# Substitutions in an antibody Fv against a YopX domain protein

The target is a YopX protein domain-containing protein from Bacillales.

Target sequence: MREIRFRAWDNVADEMLYAGEDFDVIFMLGSSGIECTDVRNGSPSGDGIDSMEHLIYMQWTGLNDSNGDPIYEGDIVGCESNGVERYQKRVICYDIHQAKYKTVPRSTYYANAGHGGWTGYELRAECEVLGNIHENPELLEGKA

Starting Fv, numbered sequentially along each of its heavy and light chains: VH: QVQLQESGPGLVKPSETLSLTCTVSGFSMSGYYWHWVRQAPGKGLEWLGVILVNGYRVYNTPFTSRLTISVDTSKNQFSLKLSSVTAADTAVYYCARSKRKDAFHWGQGTLVTVSS VL: EIVLTQSPDFQSVTPKEKVTITCRASRSVYNKLHWYQQKPDQSPKLLIKHATTLESGIPSRFSGSGSGTDFTLTINSLEAEDAATYYCQQTRKYPYTFGQGTKLEIK

A model of the two together, with the target as the first chain:
């Protein structure tokens, strides 16, 4: 059975929350889908703890990068491409039409946003995670 | 005006329990992360652990069997107990405050010497 | 555990000169890297947070750069009060870790 991991972007607090790593949140999967509960100010028994409804969820792709770091949906990776090492940054996107993760170049990422389908390349473990679109949007600005 | 102040005995005998309290002023403890860090004389900084006001906590792995961090919000304090101390536990102990996965703001530090 | 390696361990420098201190992480910490100054018998003082953000009240001669695994603290035009030990810290993953420190002395 493949391992399943999630993270969530809190666009109100500007924080990334990692299931199983962050002791201050709880991820739950139920009949209503995935939820994440902030336990920072609630009872340890769960009383008075409400799910956060504004989160943007991202799944682990099942692959780790060249440094052993997990590659998540929304990550920005550096990939070798056509003899230009580390100069091509790509976004990890889930293509719902093909049911798979792809590495999507910067220019194509902006052109494809909001359509569910992604023009890009097969994800391979040779890439290196540089950041993600939520915490590090500057990595997609300009050439480098 | 000090926002974080460590207090406790400056001398502890080997095999006994080191016990310190950090008093927080000017801040509600809710919404922040409360840390202990130590620094052996002439050495670098070593993170010991963190606690939230709800009692959730994480300890650095070498200390999991000896360390207890606790919080008392009614006194605006959090504390450290380190059992079975040796001379290797001689250090300046700092409490610190942070936001989530963020930089620390430090207390004054208190030297604890473990000696017979 | 994420190991932070600073370079150099020690540097003796002339006032008004530019100083650079590097911090290298054993794996990416994104921008969750912070810089502290510690003078003898004092607690650490925050200089730079999130790799590049200058803390309020810190002189503009201090700056930070880098992301991922390679980070630099720069002091432009060193002053006598800048003699101290400098530490980097990562807060991406528990346990939080610090670099071994860089001691600066004035010639």
């Amino acid at each position: 059975m493949r391992e399943i991991r999630f993270r969530a972007w809190d666009n109100v607090a500007d924080e990334m929350l990692y299931a199983g790593e962050d002791f201050d949140v709880i991820f739950m999967l139920g009949s209503s889908g995935i939820e994440c509960t902030d336990v920072r100010n609630g009872s340890p028994s769960g009383d008075g703890i409400d799910s956060m409804e504004h989160l943007i969820y991202m799944q682990w792709t099942g692959l780790n990068d060249s440094n052993g770091d997990p590659i998540y949906e929304g990550d920005i990776v550096g990939c070798e491409s056509n003899g230009v090492e580390r100069y091509q940054k790509r976004v990890i996107c889930y293509d719902i039409h093909q049911a798979k993760y792809k590495t999507v170049p910067r220019s194509t990422y902006y052109a494809n946003a909001g359509h569910g389908g992604w023009t890009g390349y097969e994800l391979r473990a040779e890439c290196e995670v540089l950041g993600n679109i939520h915490e590090n949007p500057e990595l997609l600005e300009g050439k480098a | 005006q000090v926002q974080l102040q460590e207090s406790g005995p400056g001398l502890v005998k080997p095999s006994e329990t080191l016990s310190l309290t950090c008093t927080v002023s000017g801040f509600s403890m809710s919404g922040y992360y409360w840390h202990w860090v130590r620094q052996a004389p002439g050495k670098g900084l070593e993170w010991l652990g963190v606690i939230l006001v709800n009692g959730y906590r994480v300890y650095n792995t070498p200390f999991t069997s000896r360390l207890t961090i606790s919080v008392d919000t009614s006194k605006n304090q959090f504390s450290l107990k380190l059992s079975s101390v040796t001379a290797a536990d001689t250090a300046v102990y700092y409490c610190a405050r942070s936001k989530r996965k963020d930089a620390f703001h430090w207390g004054q530090g208190t030297l604890v010497t473990v000696s017979s | 555990e994420i190991v932070l390696t600073q370079s150099p361990d020690f540097q003796s420098v002339t006032p008004k000169e530019k100083v650079t201190i590097t911090c290298r992480a054993s794996r990416s910490v994104y921008n969750k890297l912070h810089w502290y100054q510690q003078k003898p018998d004092q607690s650490p003082k925050l200089l730079i947070k999130h790799a590049t953000t200058l803390e309020s009240g810190i002189p503009s001669r201090f700056s930070g750069s880098g992301s991922g695994t390679d980070f630099t603290l720069t002091i432009n035009s060193l002053e006598a009060e800048d003699a101290a030990t400098y530490y980097c810290q990562q807060t991406r993953k528990y346990p939080y870790t610090f670099g071994q420190g860089t001691k600066l002395e004035i010639k």

Every structure and outcome below comes from computational prediction of the binding interface, and none has been measured.

## Trial 1: heavy Y33R and light R92W

Heavy Tyr33 in CDR-H1 rests against target Phe23, Asp24 and Arg40 and hydrogen-bonds to Asp24. Light Arg92 in CDR-L3 forms a salt bridge with target Asp69.

If heavy Y33R and light R92W are applied to the binder, predicted binding goes down. The variant cannot be placed reliably on the target. Losing either the aromatic packing or the salt bridge could be responsible, and the starting Fv remains the parent sequence.

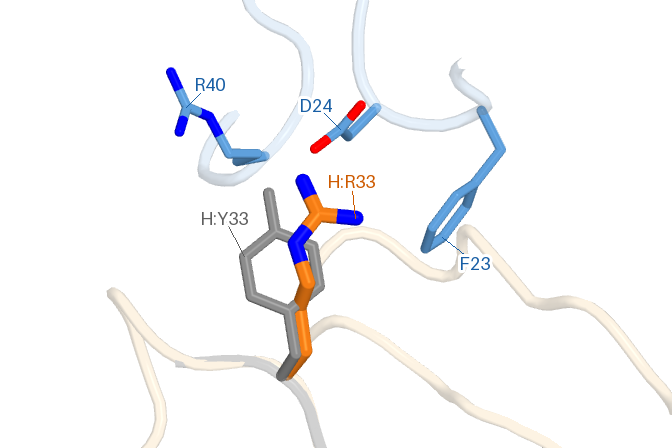
Heavy Y33R overlaid on the parent pose near target Phe23, Asp24 and Arg40, with the old side chain gray, the new one orange and target residues blue. In every panel, a dashed line is a polar contact in that particular model; some don't hold up in repeat predictions, and the text doesn't count them.

## Trial 2: heavy S30F

Heavy Ser30 in CDR-H1 only grazes target Asn41. Following S30F, the modelled complex shows impaired binding, and its arrangement is uncertain. A bulky, nonpolar ring may be a poor neighbor for the target's polar amide, so serine stays.

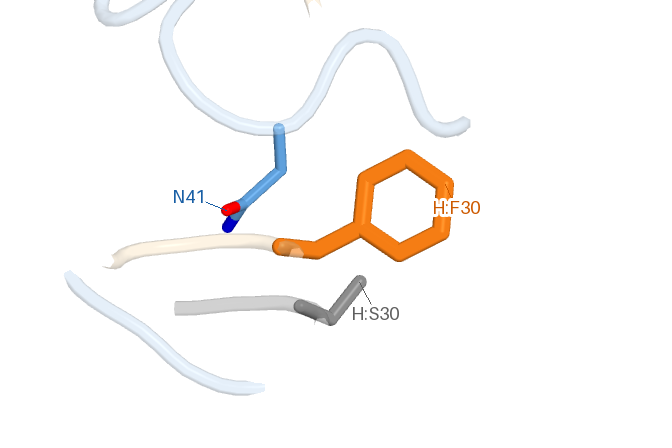
Heavy S30F beside target Asn41.

## Trial 3: heavy R57W

Heavy Arg57 in CDR-H2 makes marginal contact with target Phe23. When the binder is modified through R57W, its predicted affinity rises.

Tryptophan engages Phe23 just as lightly, while elsewhere light Arg27 gains packing against target Asn67. The local contacts do not explain the improvement. R57W joins the parent sequence.

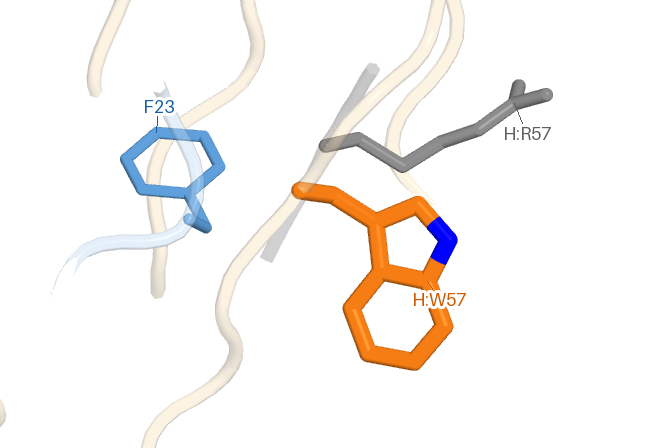
Heavy R57W beside target Phe23.

## Trial 4: heavy R100N

Heavy Arg100 in CDR-H3 forms salt bridges with target Glu15, Asp22 and Asp24 and hydrogen-bonds to the Met16 backbone, despite lying near the like charge of target Arg40.

In models of the complex, the R100N variant binds far less favorably than the parent sequence. No dependable pose emerges. Short, neutral asparagine probably lacks both the reach and the charge for this acidic cluster.

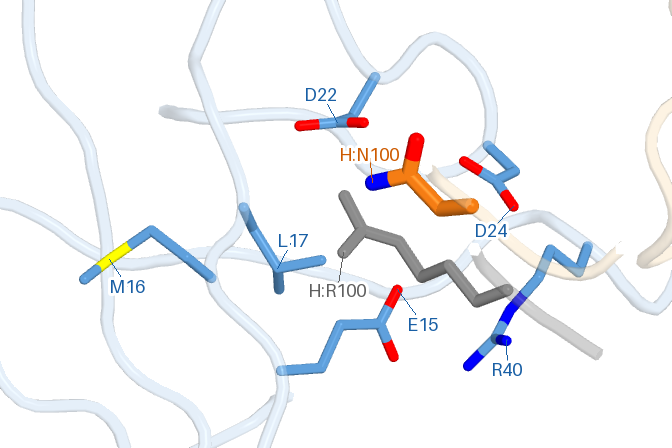
Heavy R100N among target Glu15, Met16, Leu17, Asp22, Asp24 and Arg40.

## Trial 5: heavy W57I and heavy R100Y

Heavy Trp57 brushes target Phe23, while heavy Arg100 pairs with the acidic cluster. If W57I and R100Y are applied together, predicted binding drops sharply.

The variant's contacts cannot be assigned with confidence. Losing the charge at heavy position 100 is a plausible cause, given trial 4, but isoleucine's share cannot be separated out.

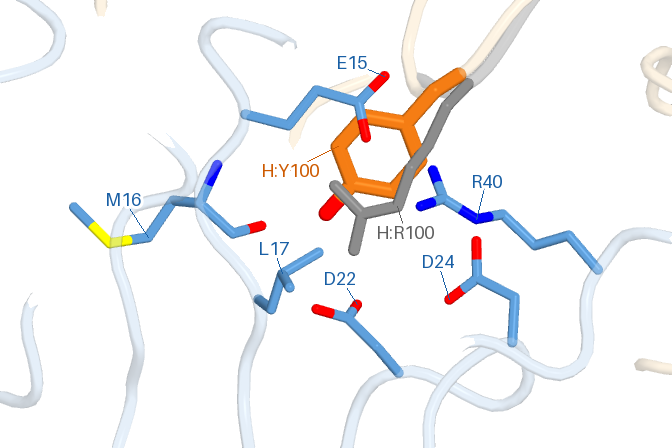
Heavy R100Y overlaid on the parent pose, with target Glu15, Met16, Leu17, Asp22, Asp24 and Arg40.

## Trial 6: heavy Y33N and light R27Q

Heavy Tyr33 lies against target Phe23, Asp24 and Arg40. Light Arg27 in CDR-L1 forms a salt bridge with target Asp69 and hydrogen-bonds to the Asn67 backbone.

Following heavy Y33N and light R27Q, the modelled complex shows severely impaired binding, with no well-defined orientation. Both amides can still form hydrogen bonds, but the missing ring, the missing charge or both may account for the decline.

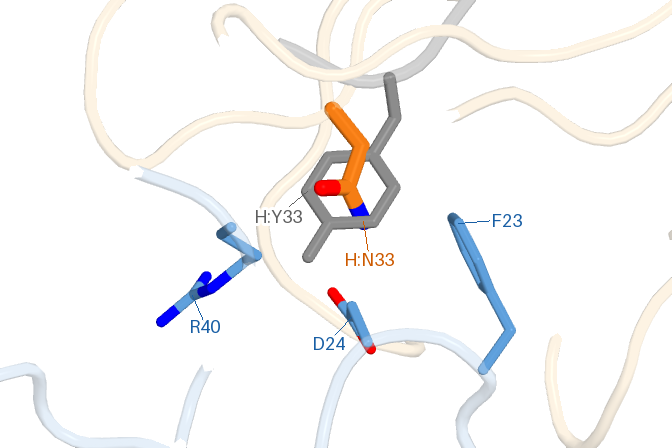
Heavy Y33N with target Phe23, Asp24 and Arg40.

## Trial 7: heavy W57P

Heavy Trp57 sits at the fringe of target Phe23. With the binder modified through W57P, predicted affinity holds about steady.

Proline makes no consistent target contact, and neighboring heavy Tyr56 loses its packing against target Val39. The tryptophan ring thus seems dispensable, suggesting that trial 3 benefits more from removing arginine. The parent sequence keeps Trp57.

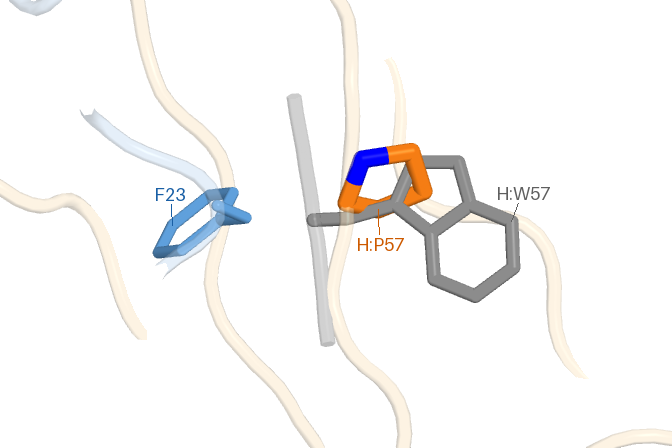
Heavy W57P beside target Phe23.

## Trial 8: heavy Y56L

Heavy Tyr56 in CDR-H2 leans against target Phe23 and Val39. In models of the complex, the Y56L variant binds far more favorably than the parent sequence.

Leucine packs against target Phe23 and Pro44. Heavy Asn54 also reaches Pro44 and hydrogen-bonds to the target Gly42 backbone, and heavy Ser30 bonds to target Asn41. In exchange, heavy Leu52 loses target Asp24, and heavy Arg100 loses its bonds to target Met16 and Asp22. A smaller, branched side chain may let the loop settle better on this nonpolar patch. Y56L is carried forward.

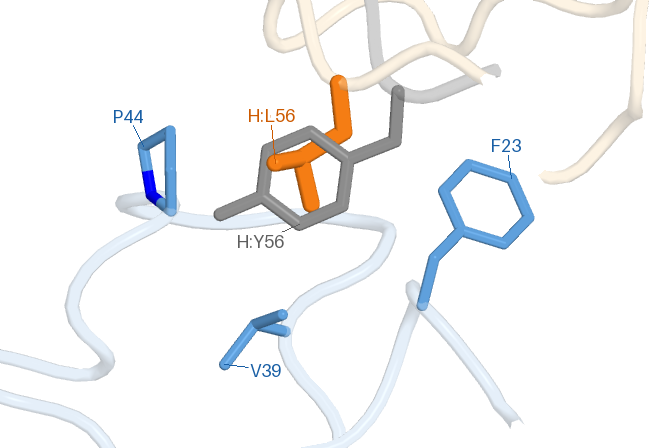
Heavy Y56L with target Phe23, Val39 and Pro44.

## Trial 9: heavy K101W

Heavy Lys101 in CDR-H3 forms a salt bridge with target Asp22 and hydrogen-bonds to the Met16 backbone. If K101W is applied, predicted binding goes down steeply.

The Fv has no convincing placement. Tryptophan cannot balance the aspartate's charge, and its rigid bulk may fit poorly where flexible lysine sits.

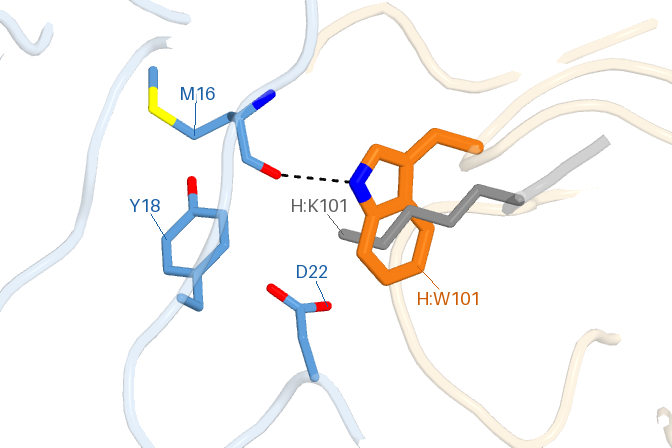
Heavy K101W with target Met16, Tyr18 and Asp22.

## Trial 10: heavy Y33R

Heavy Tyr33 still hydrogen-bonds to target Asp24 and packs against Phe23 and Arg40. Following Y33R alone, the modelled complex shows greatly impaired binding.

The pose is unresolved, but this trial isolates a substitution from trial 1. Although arginine could in principle pair with Asp24, it gives up the ring and may be repelled by target Arg40.

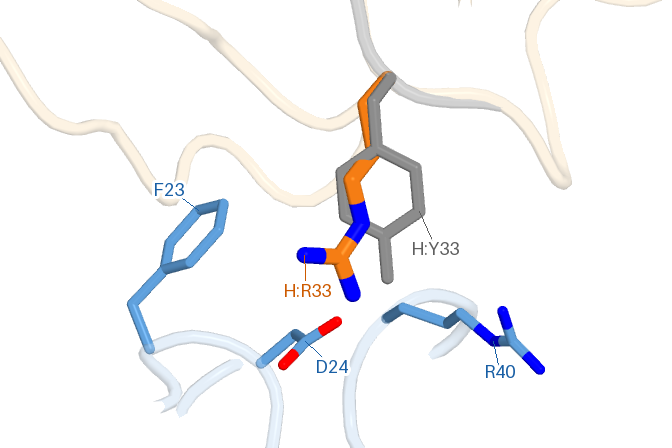
Heavy Y33R overlaid on the parent pose, with target Phe23, Asp24 and Arg40.

## Trial 11: heavy Y33Q

Heavy Tyr33 supplies both ring packing and a hydrogen bond to target Asp24. When the binder is modified through Y33Q, its predicted affinity falls sharply.

Glutamine keeps the hydrogen bond but loses the packing. Hydrogen bonds from heavy Ser30 and Lys101 also disappear, as does a salt bridge between light Lys93 and target Glu21. The bond to Asp24 appears insufficient without the ring.

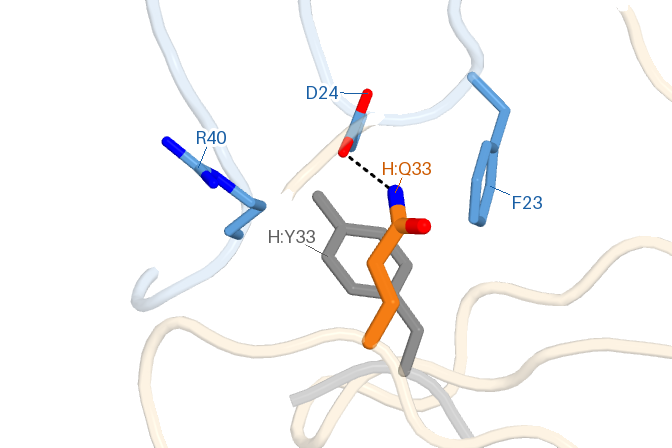
Heavy Y33Q with target Phe23, Asp24 and Arg40.

## Trial 12: light Y30H

Light Tyr30 in CDR-L1 lies over target Gly131, a strand residue. In models of the complex, the Y30H variant binds less favorably than the parent sequence.

Histidine still covers Gly131. Heavy Asn54 and Arg100 gain contacts with target Arg40, but heavy Asn54 and Leu56 leave target Pro44, and light Lys93 loses target Glu21. The smaller, more polar ring may seat the Fv less well.

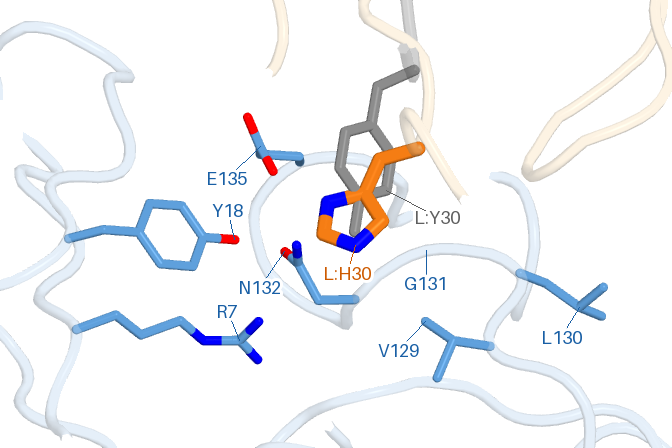
Light Y30H with target Arg7, Tyr18, Val129, Leu130, Gly131, Asn132 and Glu135.

## Trial 13: heavy L52I and light Y30A

Heavy Leu52 in CDR-H2 packs against target Phe23 and Arg40, and light Tyr30 covers target Gly131. If heavy L52I and light Y30A are applied, predicted binding goes down.

Isoleucine keeps leucine's partners, whereas alanine leaves Gly131 and only skims target Glu135 and Asn136. Heavy Gly31, Asn54 and Lys101 also lose contacts. The missing ring is the likelier cause, although neither substitution is tested alone.

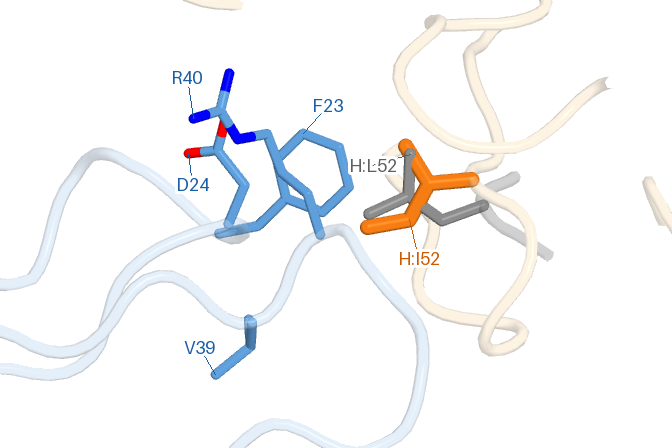
Heavy L52I with target Phe23, Asp24, Val39 and Arg40.

## Trial 14: heavy L52Y and heavy K101L

Heavy Leu52 touches target Phe23 and Arg40, while heavy Lys101 bonds to target Asp22 and the Met16 backbone. Following L52Y and K101L, the modelled complex shows much weaker binding.

Its geometry is too uncertain to interpret. Leucine cannot make lysine's polar contacts, and tyrosine may crowd position 52, so either could contribute.

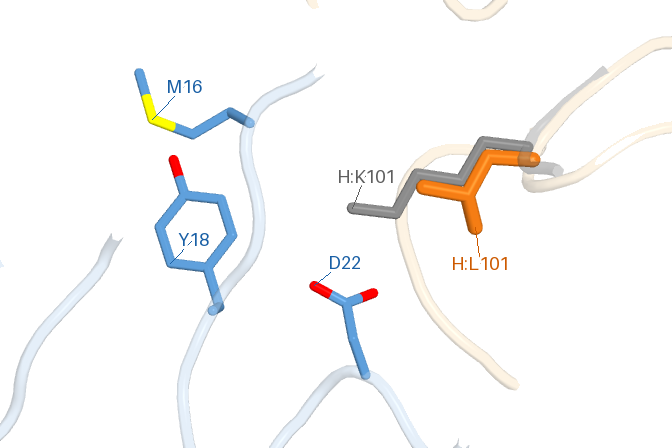
Heavy K101L overlaid on the parent pose, with target Met16, Tyr18 and Asp22.

## Trial 15: heavy L52N

Heavy Leu52 presents a nonpolar surface to target Phe23 and Arg40. With the binder modified through L52N, predicted affinity falls steeply.

Asparagine makes only glancing contact with target Phe23, Asp24, Val39 and Arg40. Heavy Leu56 shifts from target Pro44 to Asp24, and heavy Ser30 and Lys101 lose hydrogen bonds, although heavy Arg100 regains target Asp22. Since asparagine is close to leucine in size, its polarity is the likely problem.

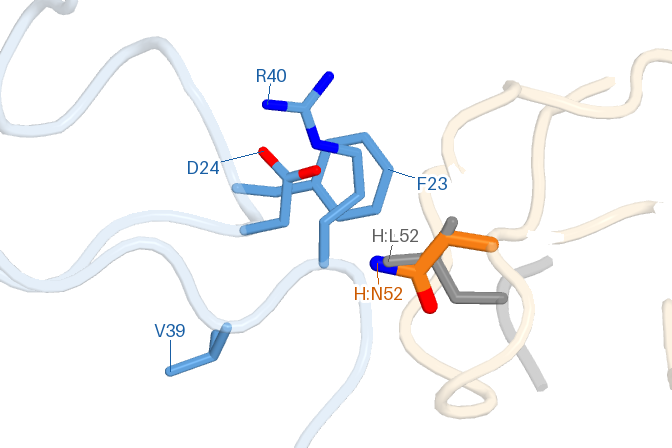
Heavy L52N with target Phe23, Asp24, Val39 and Arg40.

## Trial 16: heavy W57G and light R27H

Heavy Trp57 scarcely meets target Phe23, and light Arg27 forms a salt bridge with target Asp69. In models of the complex, the variant with heavy W57G and light R27H binds more favorably than the parent sequence.

Glycine remains peripheral, and histidine packs against Asp69 without the salt bridge. Heavy Arg100 recovers its bonds to target Met16 and Asp22, and heavy Asn54 trades packing against target Pro44 for a hydrogen bond to the Arg40 backbone. Heavy Ser30 and Gly31 lose their bonds to target Asn41. The loops may be settling into a better fit, but neither substitution can be credited alone. Both enter the parent sequence.

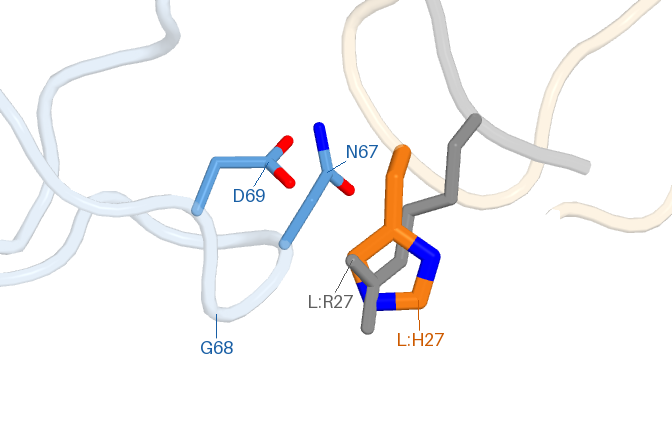
Light R27H with target Asn67, Gly68 and Asp69.

## Trial 17: light Y30L

Light Tyr30 now hydrogen-bonds to target Arg7 and Asp75 and packs against Asp75, Val129, Gly131 and Asn132. If Y30L is applied, predicted binding drops greatly.

Leucine merely brushes target Glu135. Light Ser28 loses target Val129, and light Asn31 and Lys32 lose their bonds to Glu135. Tyrosine's flat ring and hydroxyl probably anchor this stretch of CDR-L1, and it is retained.

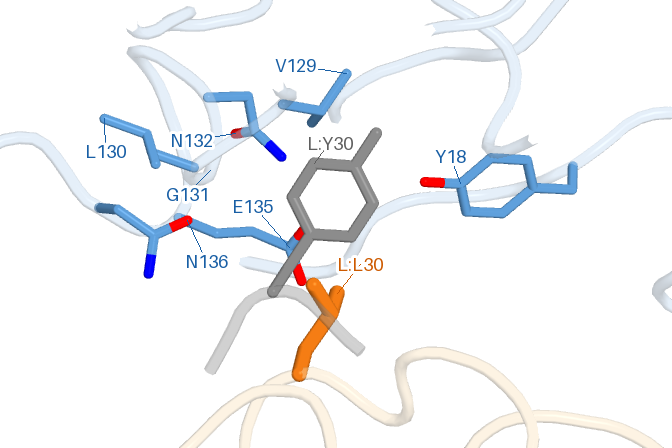
Light Y30L with target Tyr18, Val129, Leu130, Gly131, Asn132, Glu135 and Asn136.

## The resulting Fv

The best variant is that of trial 16, which is predicted to bind far better than the starting Fv. It differs from the start by heavy Y56L, heavy R57G (by way of tryptophan) and light R27H.

Final sequence: VH: QVQLQESGPGLVKPSETLSLTCTVSGFSMSGYYWHWVRQAPGKGLEWLGVILVNGLGVYNTPFTSRLTISVDTSKNQFSLKLSSVTAADTAVYYCARSKRKDAFHWGQGTLVTVSS VL: EIVLTQSPDFQSVTPKEKVTITCRASHSVYNKLHWYQQKPDQSPKLLIKHATTLESGIPSRFSGSGSGTDFTLTINSLEAEDAATYYCQQTRKYPYTFGQGTKLEIK

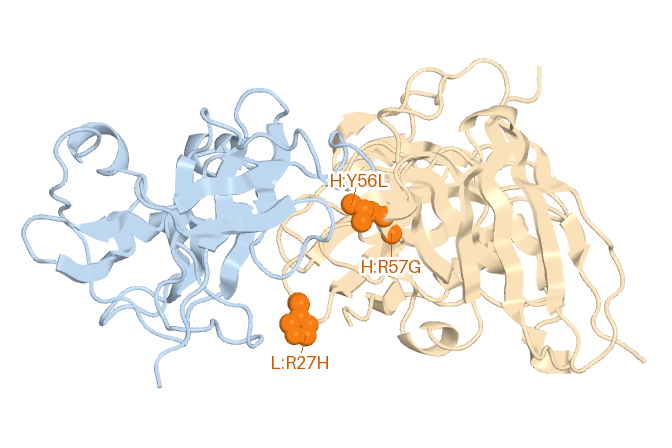
The whole final complex, with the target pale blue, the binder pale orange and side chains that differ from the start as orange spheres.

## What this target wants from a binder

The predictions favor a hydrophobic cradle for target Phe23, formed by heavy Tyr33, Val50, Leu52, Leu56 and Val58 with light Tyr94. Heavy position 33 does best with tyrosine, position 52 with an aliphatic side chain, and position 56 with leucine over tyrosine. Alongside the cradle, the predictions favor long, positive side chains at heavy positions 100 and 101, facing target Glu15, Asp22 and Asp24.

On the light chain, tyrosine is preferred at position 30, where it covers the target strand around Gly131 and reaches Arg7 and Asp75. Heavy position 57 and light position 27 are more adaptable, with glycine and histidine the favored combination.

The changes to avoid, according to the predictions, are replacing heavy Tyr33 or light Tyr30, removing either positive charge at heavy positions 100 and 101, making heavy position 52 polar, and placing a bulky ring at heavy position 30.